User: The target is the ribonuclease P protein component from Peptoniphilus.

Target sequence: MDRDCFIRKNSEYQKVYKAKKISSCRYITLFTKKNNLNIARAGFTTTKKIGNACKRNFVRRRFKAIYRDLYPLIYKGYDYVFVAKKDAVDCDFKDLKKDFLNVLKRQRKVKN

Starting minibinder sequence: GRREETREVKRLVRELGLSHLSDEDIDLLVRFVAAVNSGAPFPFEVEVSEPVAEVRALAYQRWMAQ

Predicted structure:
């Protein structure tokens, strides 16, 4: 996966949070915003409500792995910010991946 | 649980100079804050106006995302 497929700057996260349309499931809230590029970019964030830095890094690593797996199915041309909810830290990986896919589907961002 | 969320939303609305938002828009923002904080139901898929999205983004940053 190309390094340019990840959102790194706080200012770019802020633009995505202004999205008119969002989706949410038990473990994940998804913000999406059109980016006028030919790639899909992803950002992953957590709240301090999840726990210490170790727990937050664990959830972010799982999000990144899931995104890498699903990337071929995700529509290009959008920035995606995936925000972990409190219960994501202790969630079974299969359930987390299901929610990841579901928040994308609710915004119609998954290819057939 | 809407008193605290309502106060925060109104504070954010004033801060952004958007005090003219309708009562319906304020209620939508209050429900969003409540849903993100506690898991309460919210129709997340509803498209909102740009001013509403701006207030929601600031609320999310300060209260829910931090």

Reply: All structures and binding outcomes here are computational estimates, and none has been measured.

User: The binder's loop residue Val48 lies against target Lys20, their backbones hydrogen bonded. Is binding up, down or flat after V48D?

Reply: Down, in the prediction, so the start remains the running best. No reliable bound structure emerges. Aspartate may be a poor substitute for valine against the lysine's nonpolar stem.

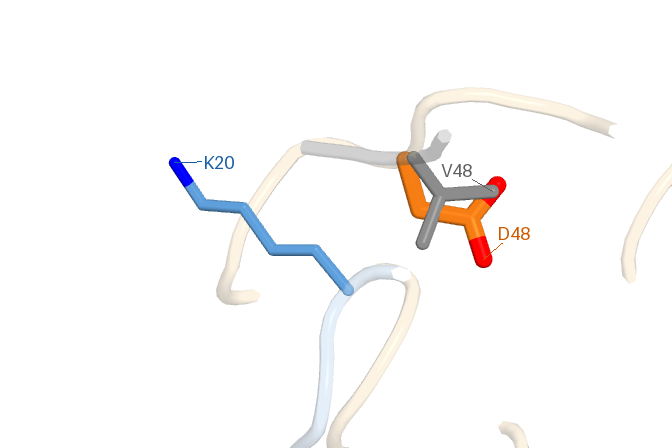
V48D overlaid on the earlier pose near target Lys20, with the old side chain gray, the new one orange and the target blue. Here and below, any dashes link polar atoms that lie close in one sampled model; a bond that most other predictions lack is treated as absent in the text.

User: In binder helix 3, Tyr60 touches target Tyr17, Phe31 and Val83, while Ala65 has no regular partner. With Y60F and A65L, is binding tightened or loosened?

Reply: Seemingly neither, as modelled, so the pair is dropped. Phe60 keeps the same partners and Leu65 reaches target Tyr17, while binder Glu54 leaves target Lys18. The hydroxyl looks dispensable, though opposing effects could cancel.

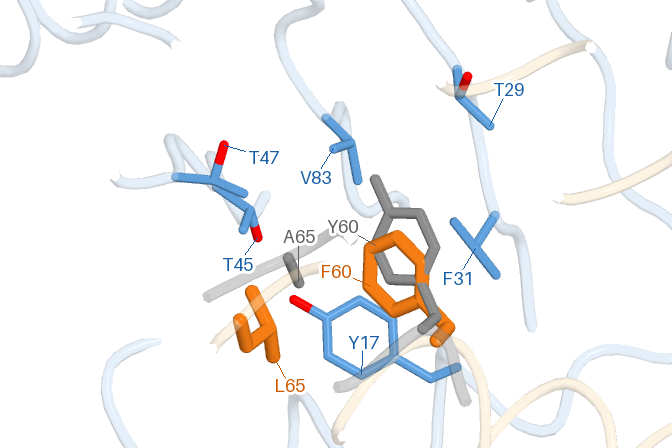
Y60F and A65L near target Tyr17, Phe31 and Val83.

User: Binder loop residue Glu47 rests against target Lys20. Does the E47Y variant hold on more tightly?

Reply: Seemingly not; its predicted grip loosens, and its placement is uncertain. Removing a negative charge beside a lysine probably costs an attraction that the ring cannot replace.

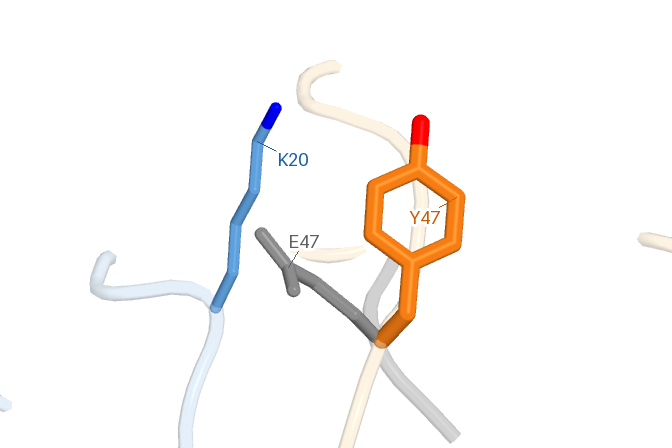
E47Y beside target Lys20.

User: Gly39, in a binder loop, makes no lasting contact. Up, down or flat after G39D?

Reply: Far up, by prediction, making this the running best. Asp39 meets target Lys85, which also hydrogen bonds to the backbone of binder Ala40. Binder Phe44 loses target Ser23 and Ser24, but anchoring the loop with an acid near a lysine plausibly outweighs that.

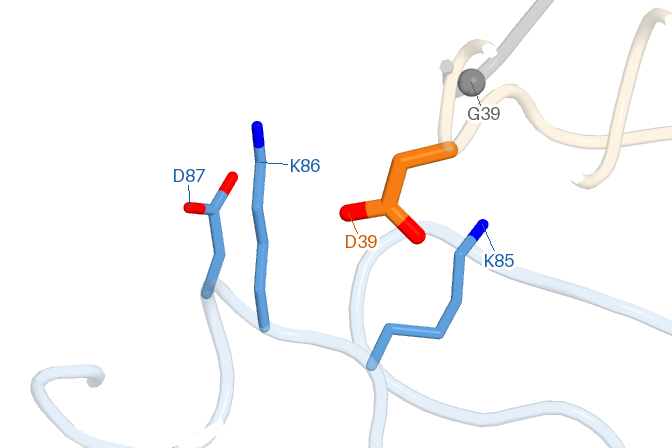
G39D near target Lys85, Lys86 and Asp87.

User: Binder Ala40 has that backbone bond, and Glu45, on the binder's strand, touches target Arg106. Do A40T and E45D tighten or loosen binding?

Reply: They tighten it, by the look of the prediction, and both join the running best. Thr40 only grazes target Lys85, Asp45 forms a salt bridge with Arg106, and binder Trp63 trades target Thr47 for Lys49. The charge pairing may help, but the credit cannot be divided.

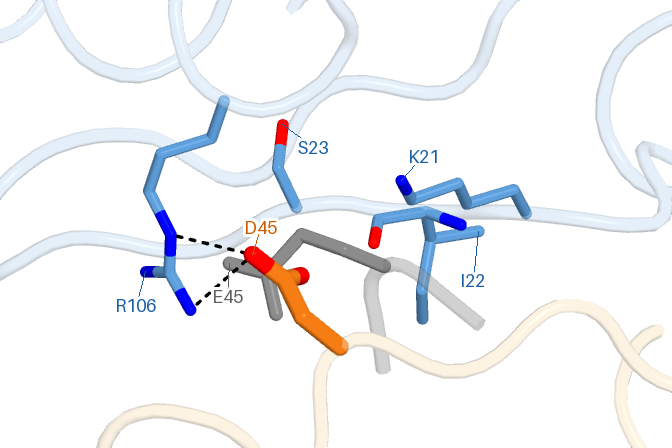
E45D near target Lys21, Ser23 and Arg106.

User: Ala53, in binder helix 3, brushes target Lys18, Ala19 and Lys20. Does the A53D variant hold on more tightly?

Reply: Seemingly not; its computed grip loosens sharply, with no dependable pose. Despite the nearby lysines, this spot may lie too close to the target backbone to fit a carboxylate.

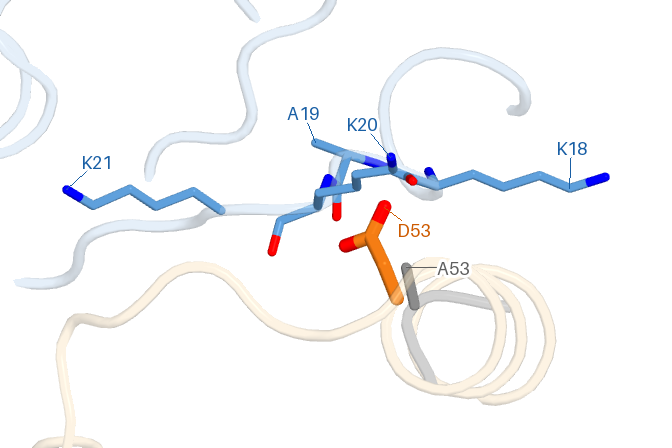
A53D overlaid on the earlier pose near target Lys18, Ala19 and Lys20.

User: At that same lightly touching alanine, is binding up, down or flat after A53R?

Reply: Far down, as predicted. Arg53 contacts the same target stretch and bonds to the Lys18 backbone, but binder Val48 and Trp63 lose their backbone bonds to the target. Since either charge fares badly, size is the likely problem.

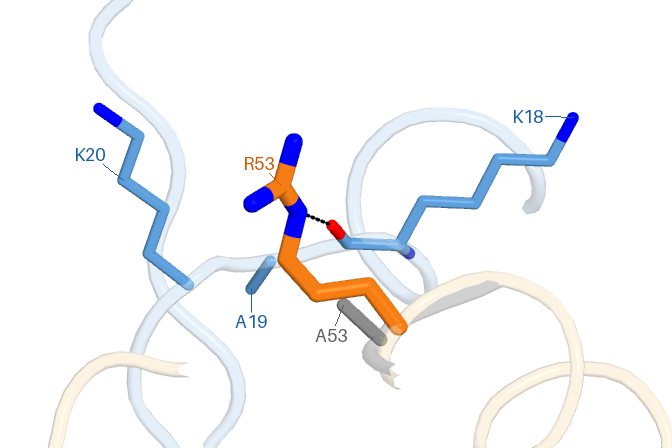
A53R beside target Lys18, Ala19 and Lys20.

User: Met64, in binder helix 3, nestles against target Tyr17 and Thr47. With M64E, is binding tightened or loosened?

Reply: Greatly loosened, going by the prediction. Glu64 keeps Thr47 but loses Tyr17, suggesting that this patch needs a nonpolar side chain against the aromatic ring.

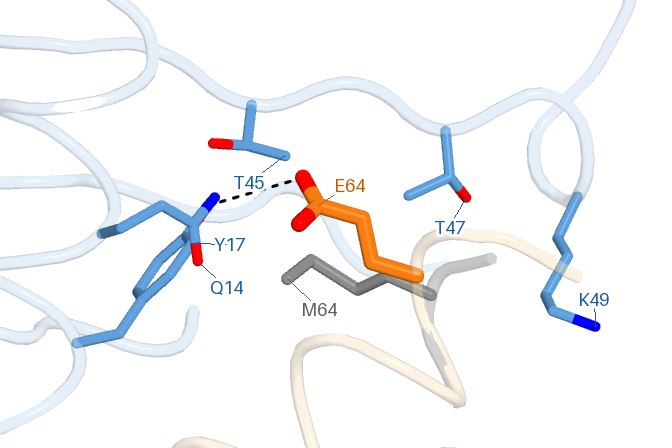
M64E near target Tyr17, Thr45 and Thr47.

User: Binder strand residue Pro43 has no consistent contact, and Tyr60 still meets target Tyr17, Phe31 and Val83. Does the variant with P43E and Y60F hold on more tightly?

Reply: Seemingly yes, as modelled, and it becomes the running best. Glu43 hydrogen bonds to target Ser23 and forms a salt bridge with Arg106, while Phe60 sits on target Thr29, Phe31 and Val83. Binder Phe42 and Phe44 gain backbone bonds to target Ser24 and Ile22, and binder Asp39 bridges to Lys85, though binder Val48 releases Lys20. Removing proline plausibly lets the strands pair, but neither mutation is tested alone.

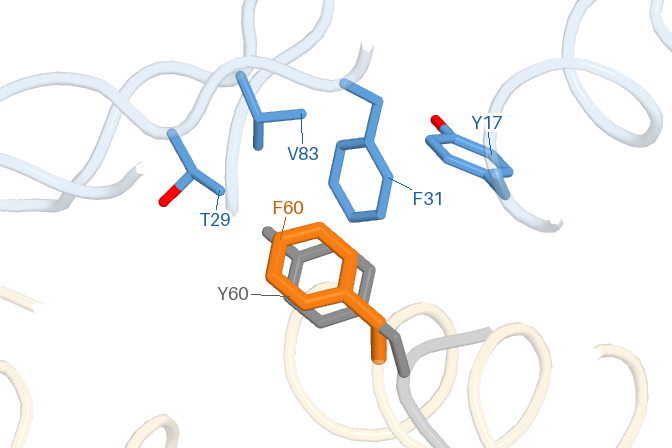
Y60F among target Tyr17, Thr29, Phe31 and Val83.

User: Binder Ala65 now just reaches target Lys48. Up, down or flat after A65L alone?

Reply: Predicted binding is far down. Leu65 contacts target Tyr17 and Thr45, but binder Asp39 loses its salt bridge and Glu43 leaves target Ser23. Leucine seems tolerated in the second round, so its bulk may specifically disturb the newer binding arrangement.

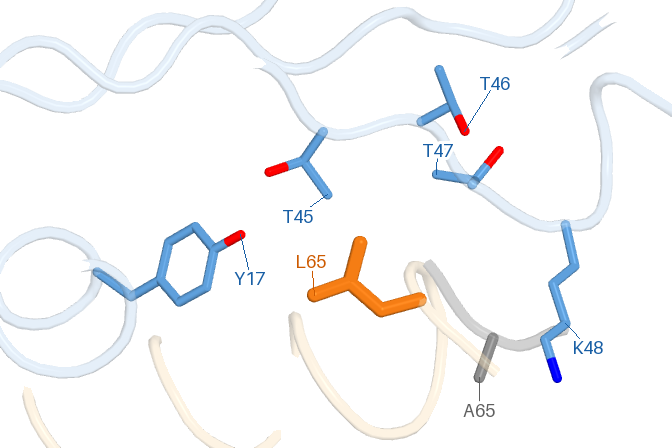
A65L near target Tyr17, Thr45 and Lys48.

User: Binder loop residue Thr40 skims target Ser24 and Lys85. With T40E, is binding tightened or loosened?

Reply: Seemingly neither, by computation, so threonine stays. Glu40 remains just as peripheral, which may explain the tolerance. New bonds from binder Asp39 to target Lys85 and binder Glu47 to target Lys20 bring no clear benefit.

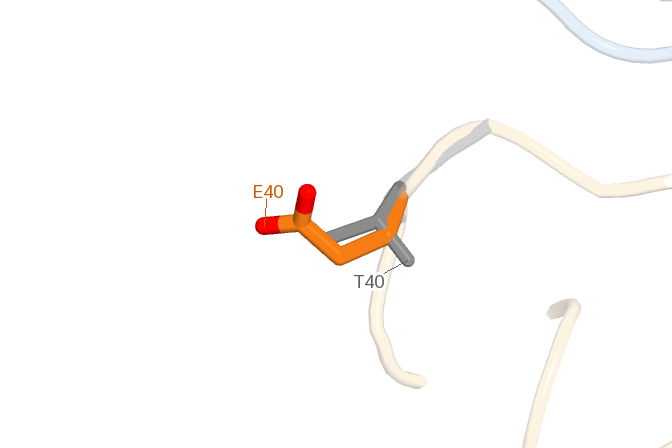
T40E, with no target residue near enough to draw.

User: Binder strand residues Phe42 and Phe44 both touch target Ile22, with backbone bonds to Ser24 and Ile22 respectively. Does the variant with F42G and F44L hold on more tightly?

Reply: Seemingly not; its modelled grip is far looser. The binder shifts, Gly42 hardly reaches the target, and Leu44 touches Ile22 without the backbone bond. Lost aromatic surface and glycine's flexibility probably undermine the strand pairing.

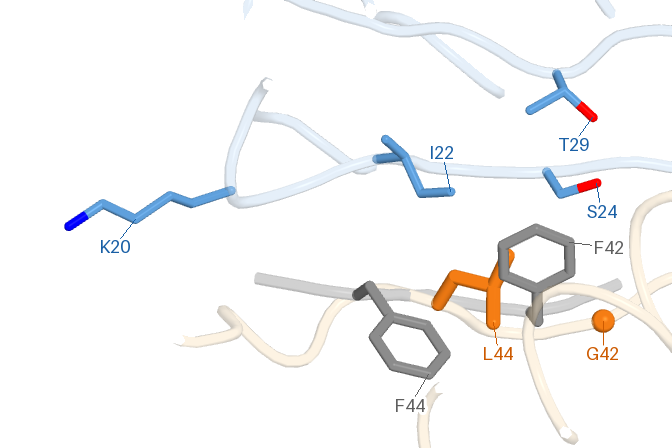
F42G and F44L near target Ile22 and Ser24.

User: Binder Thr40 skims target Ser24 and Lys85, while Met64 contacts target Tyr17, Thr47 and Val83 and bonds to the Lys48 backbone. Up, down or flat after T40A and M64L?

Reply: Down, the prediction says. Ala40 regains its backbone bond to Lys85. Leu64 keeps Tyr17 and adds target Thr45 but loses methionine's other partners. A branched side chain may fit less well, although either mutation could contribute.

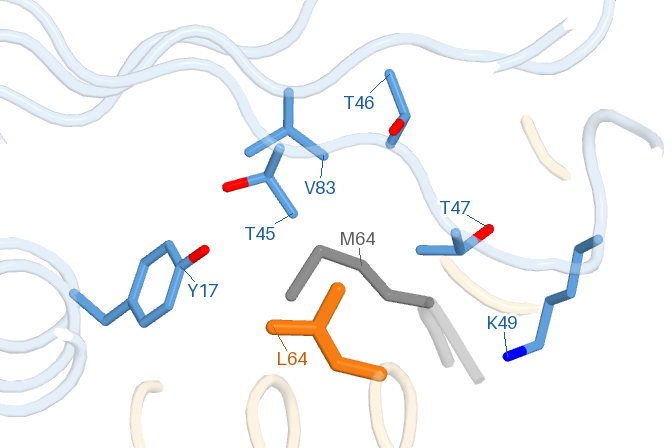
M64L near target Tyr17, Thr45, Thr47 and Val83.

User: Binder Asp39 pairs with target Lys85. Arg56, in binder helix 3, bonds to the backbone of target Lys18 and Ala19 and lies on Ile22. Do D39E and R56W tighten or loosen binding?

Reply: They are expected to loosen it greatly. Glu39 moves its salt bridge to target Lys49 and bonds to Lys85 through its backbone. Trp56 retains only Ile22, so losing arginine's hydrogen bonds is one likely cause.

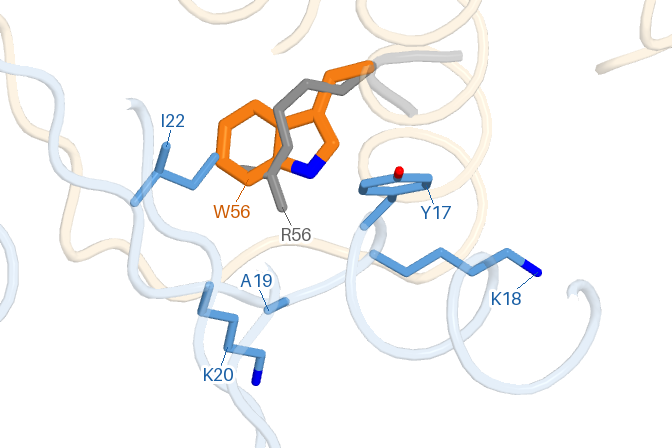
R56W near target Lys18, Ala19 and Ile22.

User: Starting from those same Asp39 and Arg56 contacts, does the variant with D39L and R56M hold on more tightly?

Reply: Seemingly not; its predicted grip weakens drastically, and no trustworthy pose results. Neither nonpolar replacement can supply the original salt bridge or side-chain hydrogen bonds, which presumably matters.

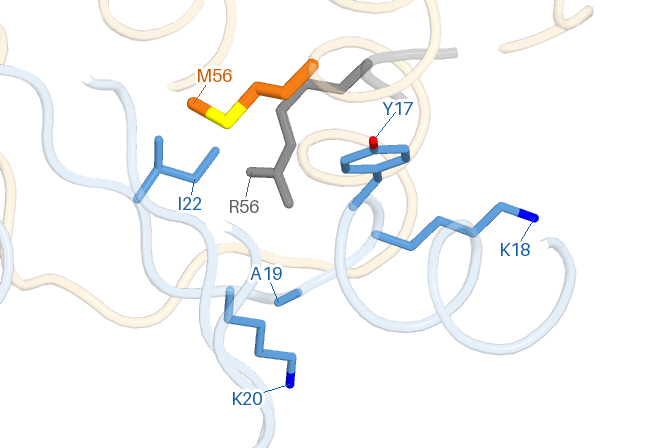
R56M near target Lys18, Ala19 and Ile22.

User: Binder loop residue Val46 grazes target Lys20, and Arg56 holds the target backbone as before. Up, down or flat after V46W and R56E?

Reply: Far down, as computed, with no settled structure to inspect. Glutamate cannot donate arginine's hydrogen bonds, and tryptophan might crowd the loop.

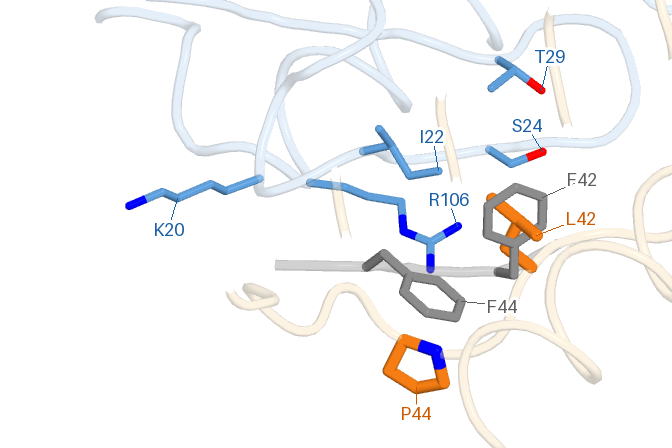
F42L and F44P near target Ile22, Ser24 and Arg106.

User: With F42L and F44P, replacing the binder phenylalanines that pair with target Ile22 and Ser24, is binding tightened or loosened?

Reply: Loosened, by the look of the prediction. Leu42 still touches both, but Pro44 only brushes target Arg106, and the backbone bonds at both positions disappear. Proline lacks an amide hydrogen, so it probably interrupts strand pairing.

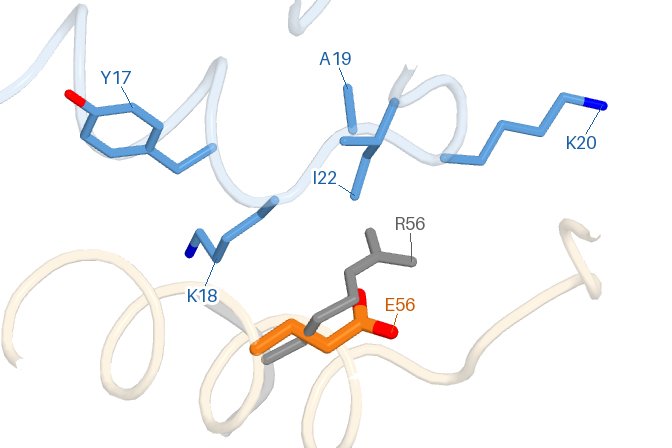
R56E overlaid on the earlier pose near target Lys18, Ala19 and Ile22.

User: Binder Phe44 lies against target Ile22 and bonds to its backbone, while Asp45 now bridges to target Lys20 and touches Lys21. Does the variant with F44Q and D45A hold on more tightly?

Reply: Seemingly not; its expected grip is much looser, and its position is unresolved. Losing a hydrophobic contact and a charge pair together is the likely reason.

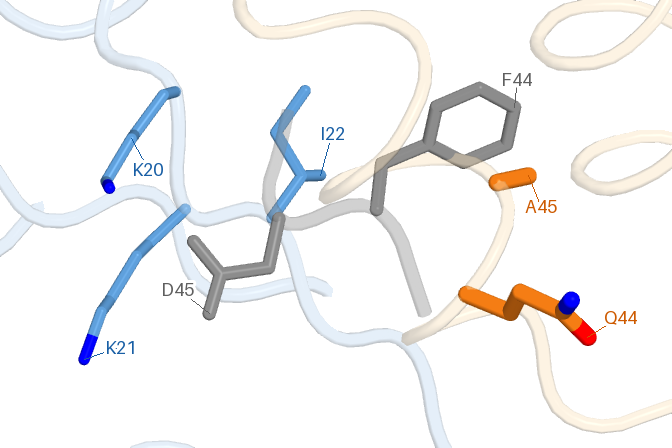
F44Q and D45A overlaid on the earlier pose near target Lys20, Lys21 and Ile22.

User: Which design is best overall?

Reply: The one carrying G39D, A40T, P43E, E45D and Y60F, which is predicted to bind far better than the start, with a confidently modelled interface.

Its sequence: GRREETREVKRLVRELGLSHLSDEDIDLLVRFVAAVNSDTPFEFDVEVSEPVAEVRALAFQRWMAQ

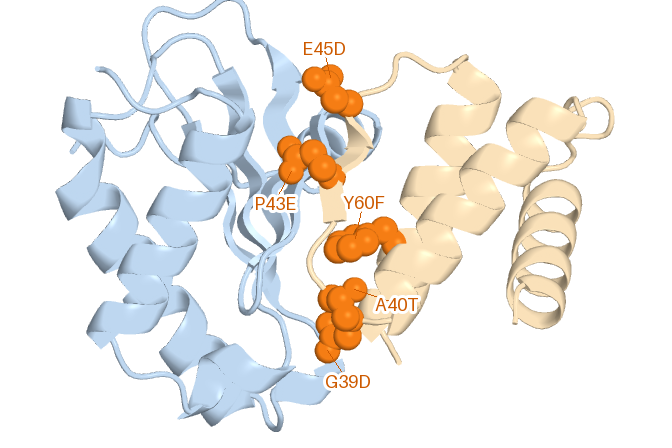
The final complex, with the target pale blue, the binder pale orange and side chains that differ from the start as orange spheres.

User: What does this target want from a binder?

Reply: The predictions favor acidic side chains facing its basic ones: binder Asp39 at target Lys85, Glu43 at target Arg106, and Asp45 and Glu47 at target Lys20. They also favor a binder strand paired with target Ile22 through Ser24, with phenylalanines at 42 and 44.

In binder helix 3, they favor small Ala53, Arg56 donating hydrogen bonds to the target backbone, an aromatic ring at 60 against target Phe31 and Val83, and flexible, nonpolar Met64 against target Tyr17.

They argue against bulk at binder positions 53 and 65, and against acids at 48, 53 and 64, however basic the target looks. Glycine or proline in the strand and replacements for Arg56 also seem best avoided, though that evidence comes from paired mutations.